# A nanobody against a GNAT-family acetyltransferase from Thomasclavelia

Target sequence: MNIELARATDVNEIEALYGAVVDDLLANVNYPGWKKGIYPTRDEAIFGIEKKELYVMRQNDQIVGSIVINHVQEENYQLAAWKIDAQDHEVYVIHTLAVHPQFKGLKIAQKLLEYADELAKNNGVKTIRLDVRKGNVPAIKLYERCGYTYVGAINLDFRGSDLGLFELYEKII

Starting nanobody, numbered sequentially along its chain: DVQLVESGGGLVQPGGSLRLSCAASESKYIIGTMAWYRQGPGEQRELVAVILSSGRKDYADSVKGRFTISRDNAKNMVYLLMSNLRPEDTAVYYCNRYSYNPWGQGTQVTVSS

All structures and binding outcomes here are computational estimates, and none has been measured.

## CDR3 and its neighbours

What follows from Tyr29→Phe and Tyr98→Ala in the binder? Tyr29 has no lasting target contact, while Tyr98 lies against target Asp43, Ile46 and Phe47 and hydrogen-bonds to Glu50.

Prediction: Binding is much weaker than for the starting design, which remains the incumbent, or best so far. No reliable pose emerges. Alanine probably leaves the helix surface uncovered without offering a replacement hydrogen bond.

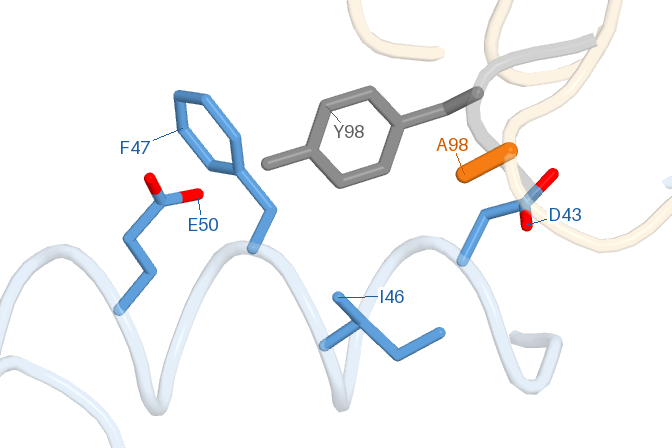
Tyr98→Ala beside target Asp43, Ile46, Phe47 and Glu50, with the old side chain gray, the new one orange and target residues blue. In every panel, a dashed line is a polar contact in that particular model; only those that persist from model to model count as bonds in the text.

How do Ile31→Lys, Thr33→Pro and Tyr98→Asn fare together? Ile31 touches target Ile38, Thr33 meets Asp43 and hydrogen-bonds to Glu44, and Tyr98 covers the same helix.

Prediction: The variant scores far below the incumbent, with no dependable pose. Proline may distort the end of CDR1, but no single substitution can be blamed.

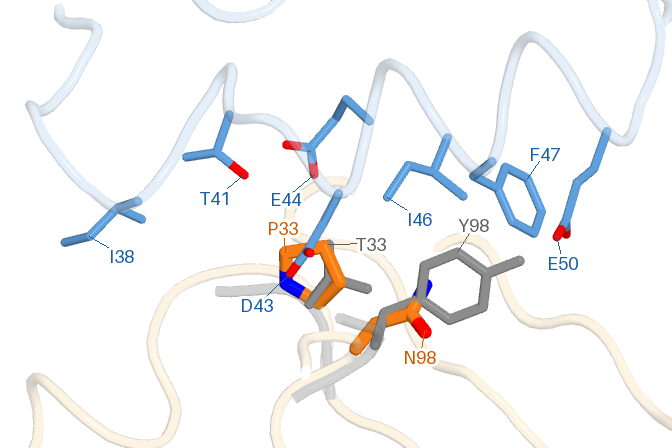
Tyr98→Asn and Thr33→Pro laid onto the earlier pose, near target Asp43, Glu44 and Phe47.

What about Ser54→Gly, Arg56→Tyr and Ser99→Arg? Ser54 grazes target Glu74 and Phe158. Arg56 touches target Phe47 and Val72 and forms a salt bridge with Glu53, while Ser99 hydrogen-bonds to Asp43.

Prediction: The effect is strongly negative, and the binder cannot be placed with confidence. Tyrosine forfeits the salt bridge, and arginine may be too bulky for position 99.

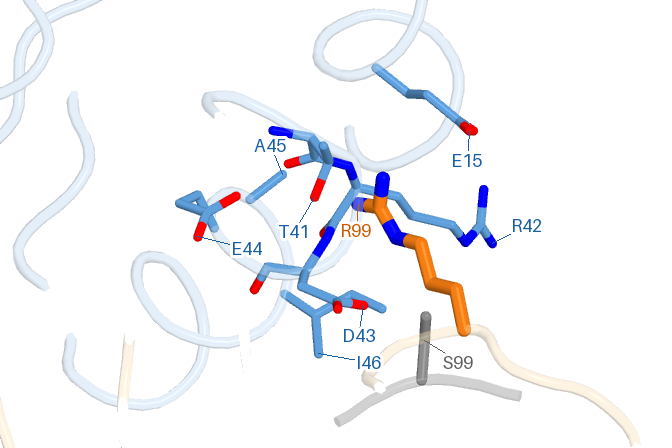
Ser99→Arg laid onto the earlier pose, near target Arg42, Asp43 and Ile46.

What happens with Lys28→Val, Arg97→Leu and Ser99→Phe? Lys28 rests on target Ile38. Arg97 and Ser99 both engage target Asp43, through a salt bridge and hydrogen bonds respectively.

Prediction: The calculation heavily disfavors this variant and finds no convincing pose. Hydrophobic replacements probably leave that carboxylate short of polar partners.

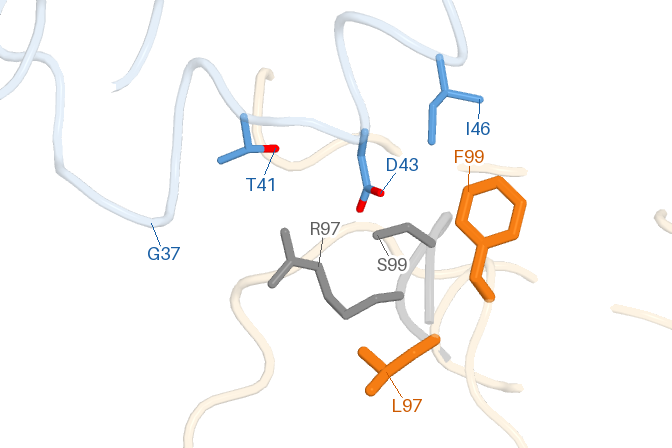
Ser99→Phe and Arg97→Leu near target Thr41, Asp43 and Ile46.

## CDR1 and CDR2

What do Ile31→Asp, Thr33→Leu and Ser53→Gly bring? Ile31 touches target Ile38, Thr33 engages Asp43 and Glu44, and Ser53 leans on Tyr39.

Prediction: Binding is stronger, and all three substitutions enter the new incumbent. Asp31 still touches target Ile38 and adds a backbone hydrogen bond with Arg159. Leu33 gives up threonine's hydrogen bond but spans target Asp43, Glu44 and Phe47. The backbone of Gly53 bonds to target Glu44 and Arg159, while binder Ser54 takes over at Tyr39. Glycine plausibly lets CDR2 settle closer, though the credit is shared.

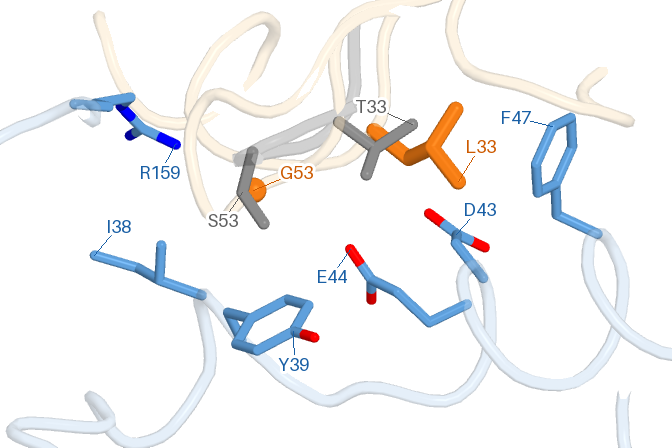
Ser53→Gly and Thr33→Leu among target Tyr39, Glu44, Phe47 and Arg159.

How does this incumbent respond to Leu52→Ala, Ser54→Asp and Tyr98→Arg? Leu52 touches target Glu44, Ser54 touches Tyr39, and Tyr98 lies across Ile46, Phe47 and Glu50.

Prediction: The modelled interaction gets much weaker, with no trustworthy pose. Alanine removes hydrophobic bulk, and aspartate adds negative charge near an acidic surface; either could contribute, as could the long arginine.

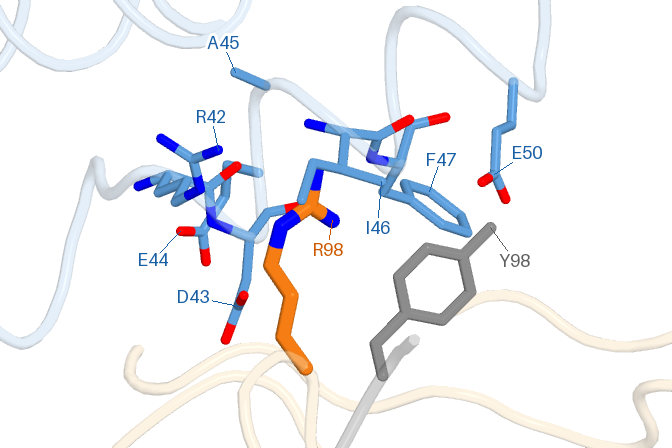
Tyr98→Arg laid onto the earlier pose, near target Ile46, Phe47 and Glu50.

What is the effect of Gly53→Arg with Ser54→Ala? Gly53 makes backbone hydrogen bonds to target Glu44 and Arg159, and Ser54 sits against Tyr39.

Prediction: This pair scores far below the incumbent and yields no credible pose. A backbone held so close to the target probably leaves little room for arginine.

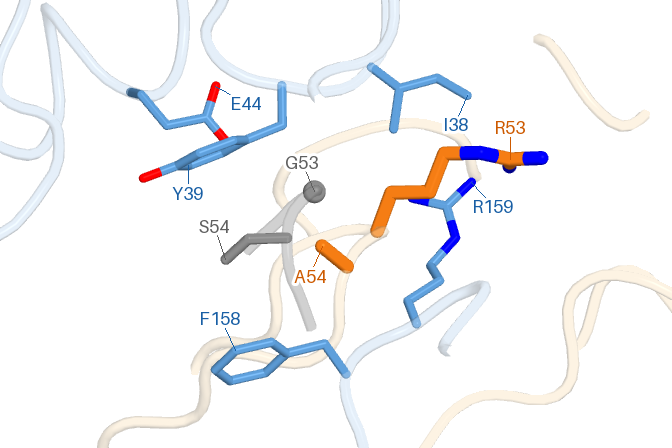
Gly53→Arg and Ser54→Ala laid onto the earlier pose, near target Tyr39, Glu44 and Arg159.

What of Leu33→Ile and Ser54→Gly? Leu33 spans target Asp43, Glu44 and Phe47, while Ser54 meets Tyr39.

Prediction: The effect is negative. Ile33 keeps leucine's partners, but Gly54 only skims target Tyr39 and nearby residues. Binder Asp58 also loses its salt bridge to target Lys51, and Tyr98 its contact with Ile46. The looser fit may reflect the missing serine or isoleucine's different branching.

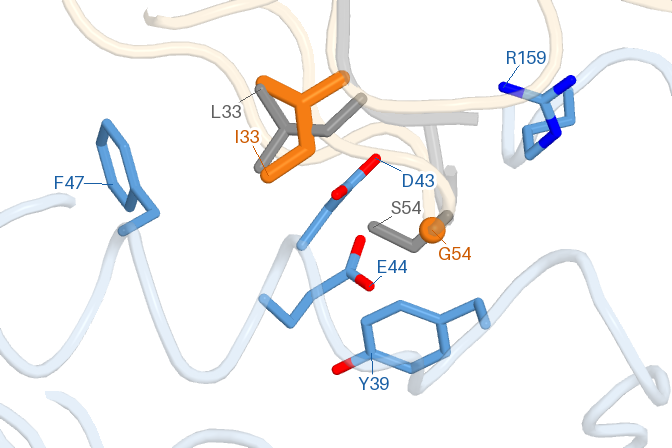
Leu33→Ile and Ser54→Gly near target Tyr39, Glu44 and Phe47.

Where do Arg56→Pro and Lys57→Gly lead? In the incumbent, Arg56 lies along target Glu74, hydrogen-bonds to His95 and forms a salt bridge with Asp131. Lys57 merely brushes target Val72.

Prediction: Binding is far weaker, and the pose is unresolved. Proline cannot supply arginine's reach or charge, and both substitutions may reshape CDR2.

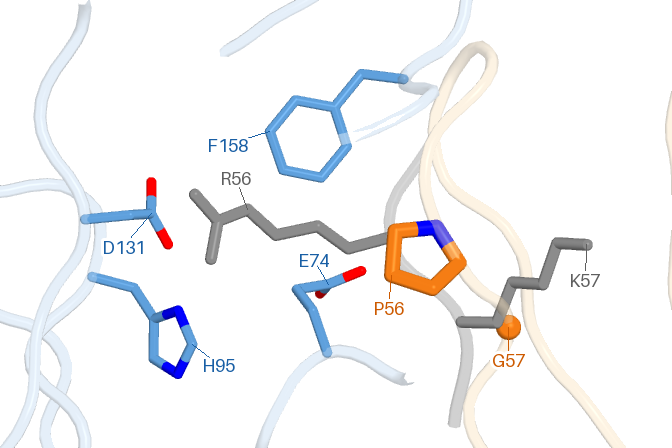
Arg56→Pro and Lys57→Gly laid onto the earlier pose, near target Glu74, His95 and Asp131.

How does Gly53→Ser do alongside Asp58→Gln? Gly53 bonds to target Glu44 and Arg159, and Asp58 pairs with Lys51.

Prediction: The calculation disfavors the pair. Ser53 touches target Tyr39 and hydrogen-bonds to Glu44 and the Ile38 backbone, but the Arg159 bond is gone. Gln58 trades the salt bridge for contact with target Phe47 and Val72. Even a small side chain at 53 may disturb the loop's seating, although it is not tested alone.

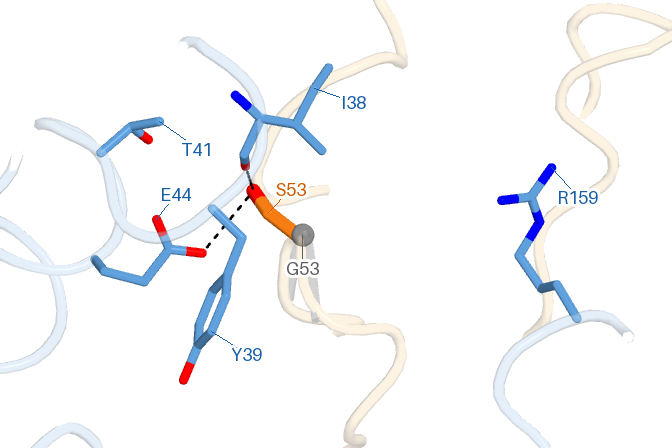
Gly53→Ser near target Ile38, Tyr39, Glu44 and Arg159.

## Around target Phe47 and the adjoining loops

What results from Gly32→Asn and Tyr98→Lys? Gly32 has only glancing contact with target Ile38, while Tyr98 covers Ile46 and Phe47 and hydrogen-bonds to Glu50.

Prediction: The effect is large and negative, leaving no reliable pose. A long, charged lysine may suit this partly hydrophobic patch poorly, or CDR1 may need glycine's flexibility.

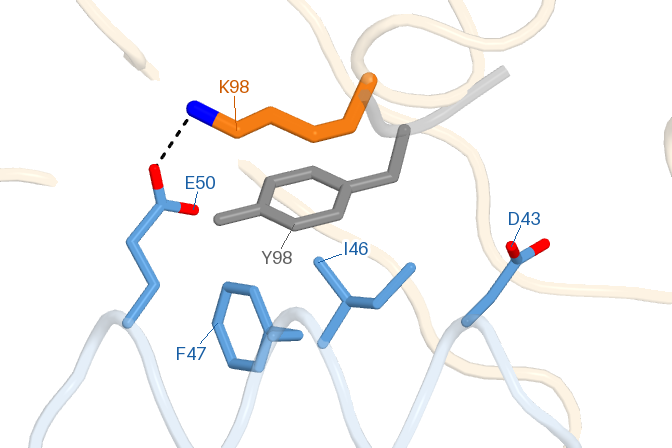
Tyr98→Lys beside target Asp43, Ile46, Phe47 and Glu50.

What if three side chains grow slightly, through Asp31→Glu, Val50→Ile and Asp58→Glu? Asp31 engages target Ile38 and Arg159, Val50 touches Phe47, and Asp58 pairs with Lys51.

Prediction: Binding is essentially unchanged, so the incumbent stays. Glu31 keeps target Ile38 but loses the Arg159 bond, and Ile50 still meets Phe47. Glu58 leaves target Lys51 for Phe47 and Val72, near the like-charged Glu53. Binder Ser99 gains a hydrogen bond to target Asp43. Gains and losses may cancel.

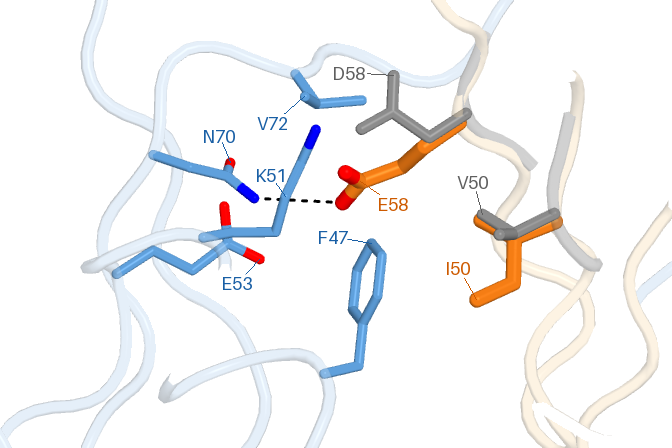
Asp58→Glu and Val50→Ile near target Phe47, Lys51, Glu53 and Val72.

How do Leu52→Ser and Arg56→Gln compare? Leu52 rests against target Glu44, and Arg56 reaches Glu74, His95 and Asp131.

Prediction: The modelled interaction gets far weaker, and no pose is convincing. Glutamine can donate hydrogen bonds but cannot form a salt bridge, which suggests that charge matters here. Losing leucine's bulk may add to the cost.

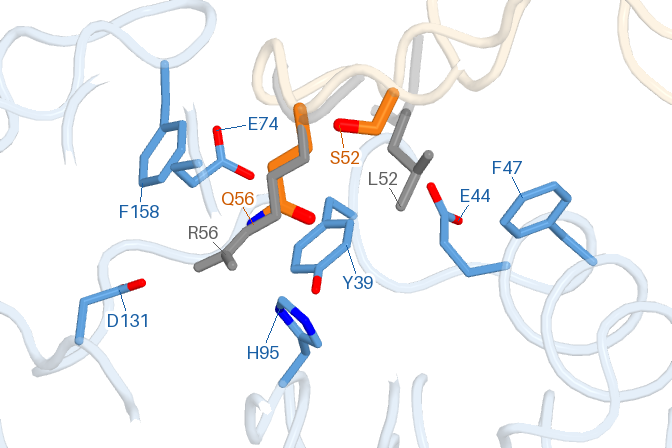
Arg56→Gln and Leu52→Ser laid onto the earlier pose, near target Glu44, Glu74, His95 and Asp131.

What comes of Asp31→Thr and Leu33→Ser? Asp31 meets target Ile38 and Arg159, while Leu33 covers Asp43, Glu44 and Phe47.

Prediction: The variant scores below the incumbent. Thr31 hardly reaches target Ile38 and loses the Arg159 bond. Ser33 hydrogen-bonds to target Asp43 but gives up Glu44 and Phe47. The new bond apparently does not repay the combined losses.

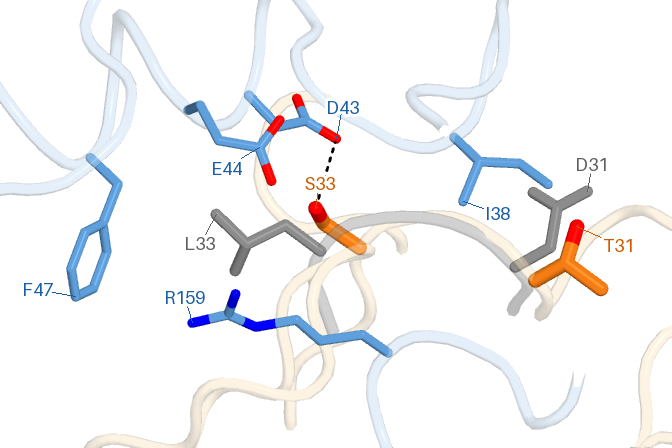
Leu33→Ser and Asp31→Thr near target Ile38, Asp43, Phe47 and Arg159.

What do Val50→Trp, Arg56→His and Lys57→Ser do? Val50 touches target Phe47, Arg56 engages Glu74, His95 and Asp131, and Lys57 grazes Val72.

Prediction: This set is strongly disfavored, with no dependable placement. Tryptophan may crowd target Phe47, while histidine, short and mostly neutral, is probably a poor stand-in for arginine.

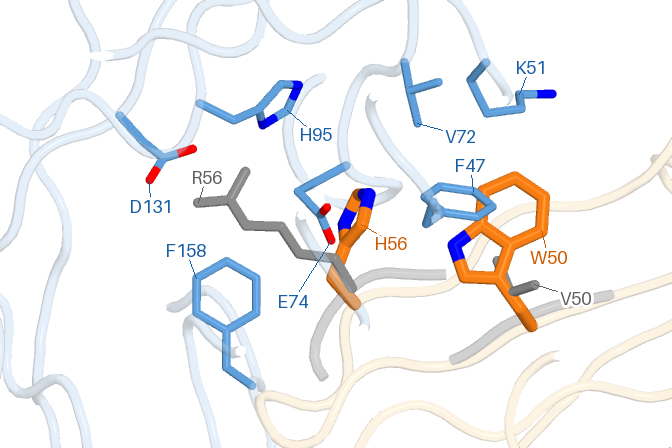
Arg56→His and Val50→Trp laid onto the earlier pose, near target Phe47, His95 and Asp131.

What about Leu33→Ala with Gly55→Pro? Leu33 spans target Asp43, Glu44 and Phe47, whereas Gly55 only skims Phe158 and Arg159.

Prediction: The effect is about neutral, and neither substitution is kept. Ala33 retains only target Asp43, but Pro55 settles against Phe158, and binder Arg56 and Asp58 pick up Phe47. These contacts may compensate for the smaller side chain at 33.

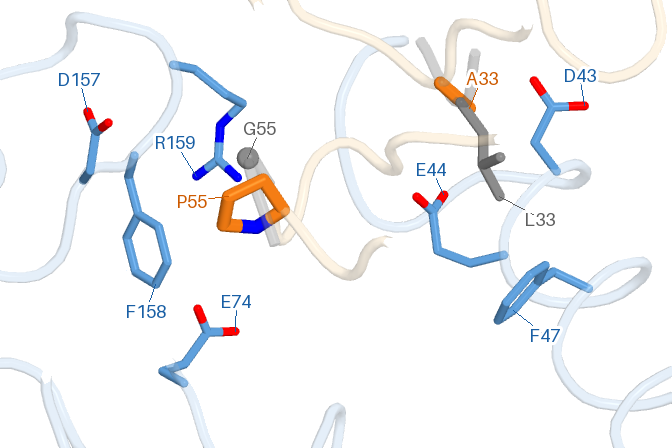
Leu33→Ala and Gly55→Pro near target Asp43, Phe47 and Phe158.

## CDR3 and the CDR2 turn

How do Tyr98→Asn and Tyr100→Ser fare? Tyr98 lies over target Ile46 and Phe47 and hydrogen-bonds to Glu50. Tyr100 makes no persistent target contact.

Prediction: The modelled interaction gets stronger, and the variant becomes the incumbent with both substitutions. Asn98 hydrogen-bonds to the side chain and backbone of target Asp43 and still touches Ile46. Binder Arg97 gains packing against target Asp43, and Asp58 against Val72. Ser100 stays off the target, so the compact amide at 98 is the likelier cause, though it is not isolated. Its earlier poor showing may have come from the accompanying Lys31 and Pro33, or from the different background.

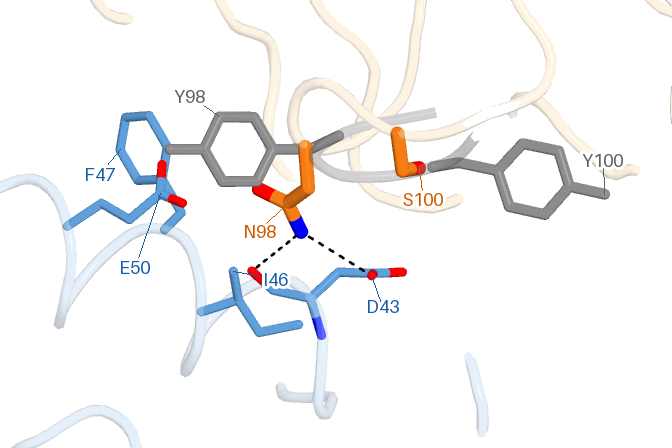
Tyr98→Asn and Tyr100→Ser, with target Asp43, Ile46, Phe47 and Glu50.

What follows from Gly32→Ser and Gly55→Arg? These glycines lightly brush target Ile38 and Phe158, respectively.

Prediction: Binding is much weaker, and the pose shifts. Ser32 only grazes the target, while Arg55 meets target Glu75 and binder Ser54 moves from Tyr39 to Glu74. Gly53 loses its bond to target Glu44, and Arg56 its packing on Glu74. The added bulk probably pushes CDR2 out of its seat.

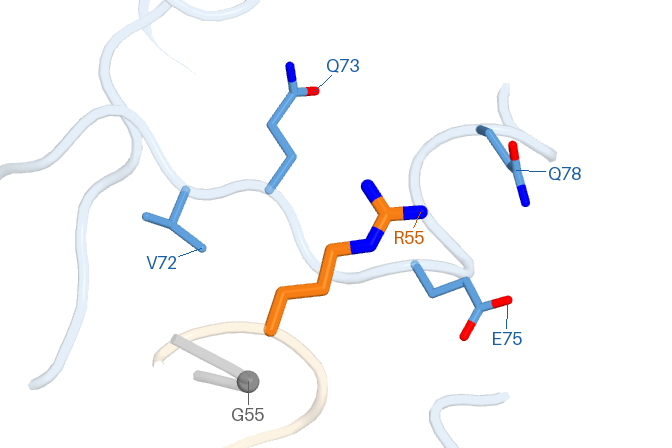
Gly55→Arg near target Val72, Gln73, Glu75 and Gln78, with the old binder laid onto the new pose.

## What this target wants

The best design carries Ile31→Asp, Thr33→Leu, Ser53→Gly, Tyr98→Asn and Tyr100→Ser. Its predicted binding is much stronger than the starting nanobody's, with moderate confidence in the modelled interface.

Final sequence: DVQLVESGGGLVQPGGSLRLSCAASESKYIDGLMAWYRQGPGEQRELVAVILGSGRKDYADSVKGRFTISRDNAKNMVYLLMSNLRPEDTAVYYCNRNSSNPWGQGTQVTVSS

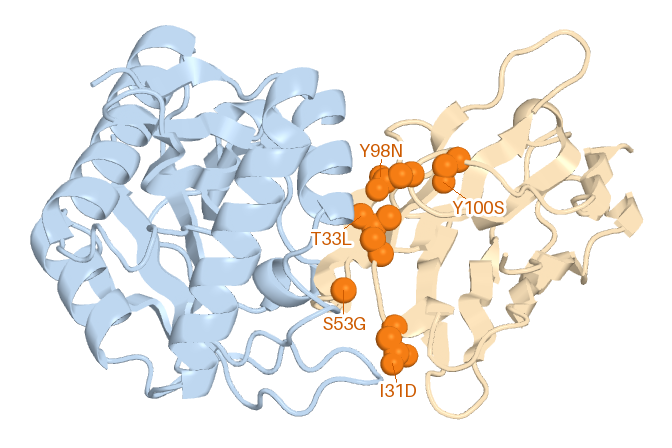
The final complex, with the target pale blue, the binder pale orange and side chains that differ from the start as orange spheres.

The predictions favor polar partners for the target's acidic residues. Binder Arg97 and the compact Asn98 engage target Asp43, while Arg56 forms salt bridges with Glu74 and Asp131 and hydrogen-bonds to His95. At the edge, framework Lys64 pairs with target Asp88, a contact no variant tests.

Around target Phe47, the calculation favors moderately sized aliphatic side chains: binder Leu33, Val50 and Leu52. In the CDR2 turn it favors small residues, with the Gly53 backbone bonding to target Glu44 and Ser54 against Tyr39. Conservative changes at binder positions 31, 50 and 58 appear tolerable.

The predictions argue against replacing binder Arg56 or Ser54, shrinking Leu52, or changing Gly32. They also disfavor arginine at 53 or 55, alanine or long basic side chains at 98, and bulk at 99. Negative charge on the target does not make every added arginine useful. Because every variant combines substitutions, these preferences remain inferences.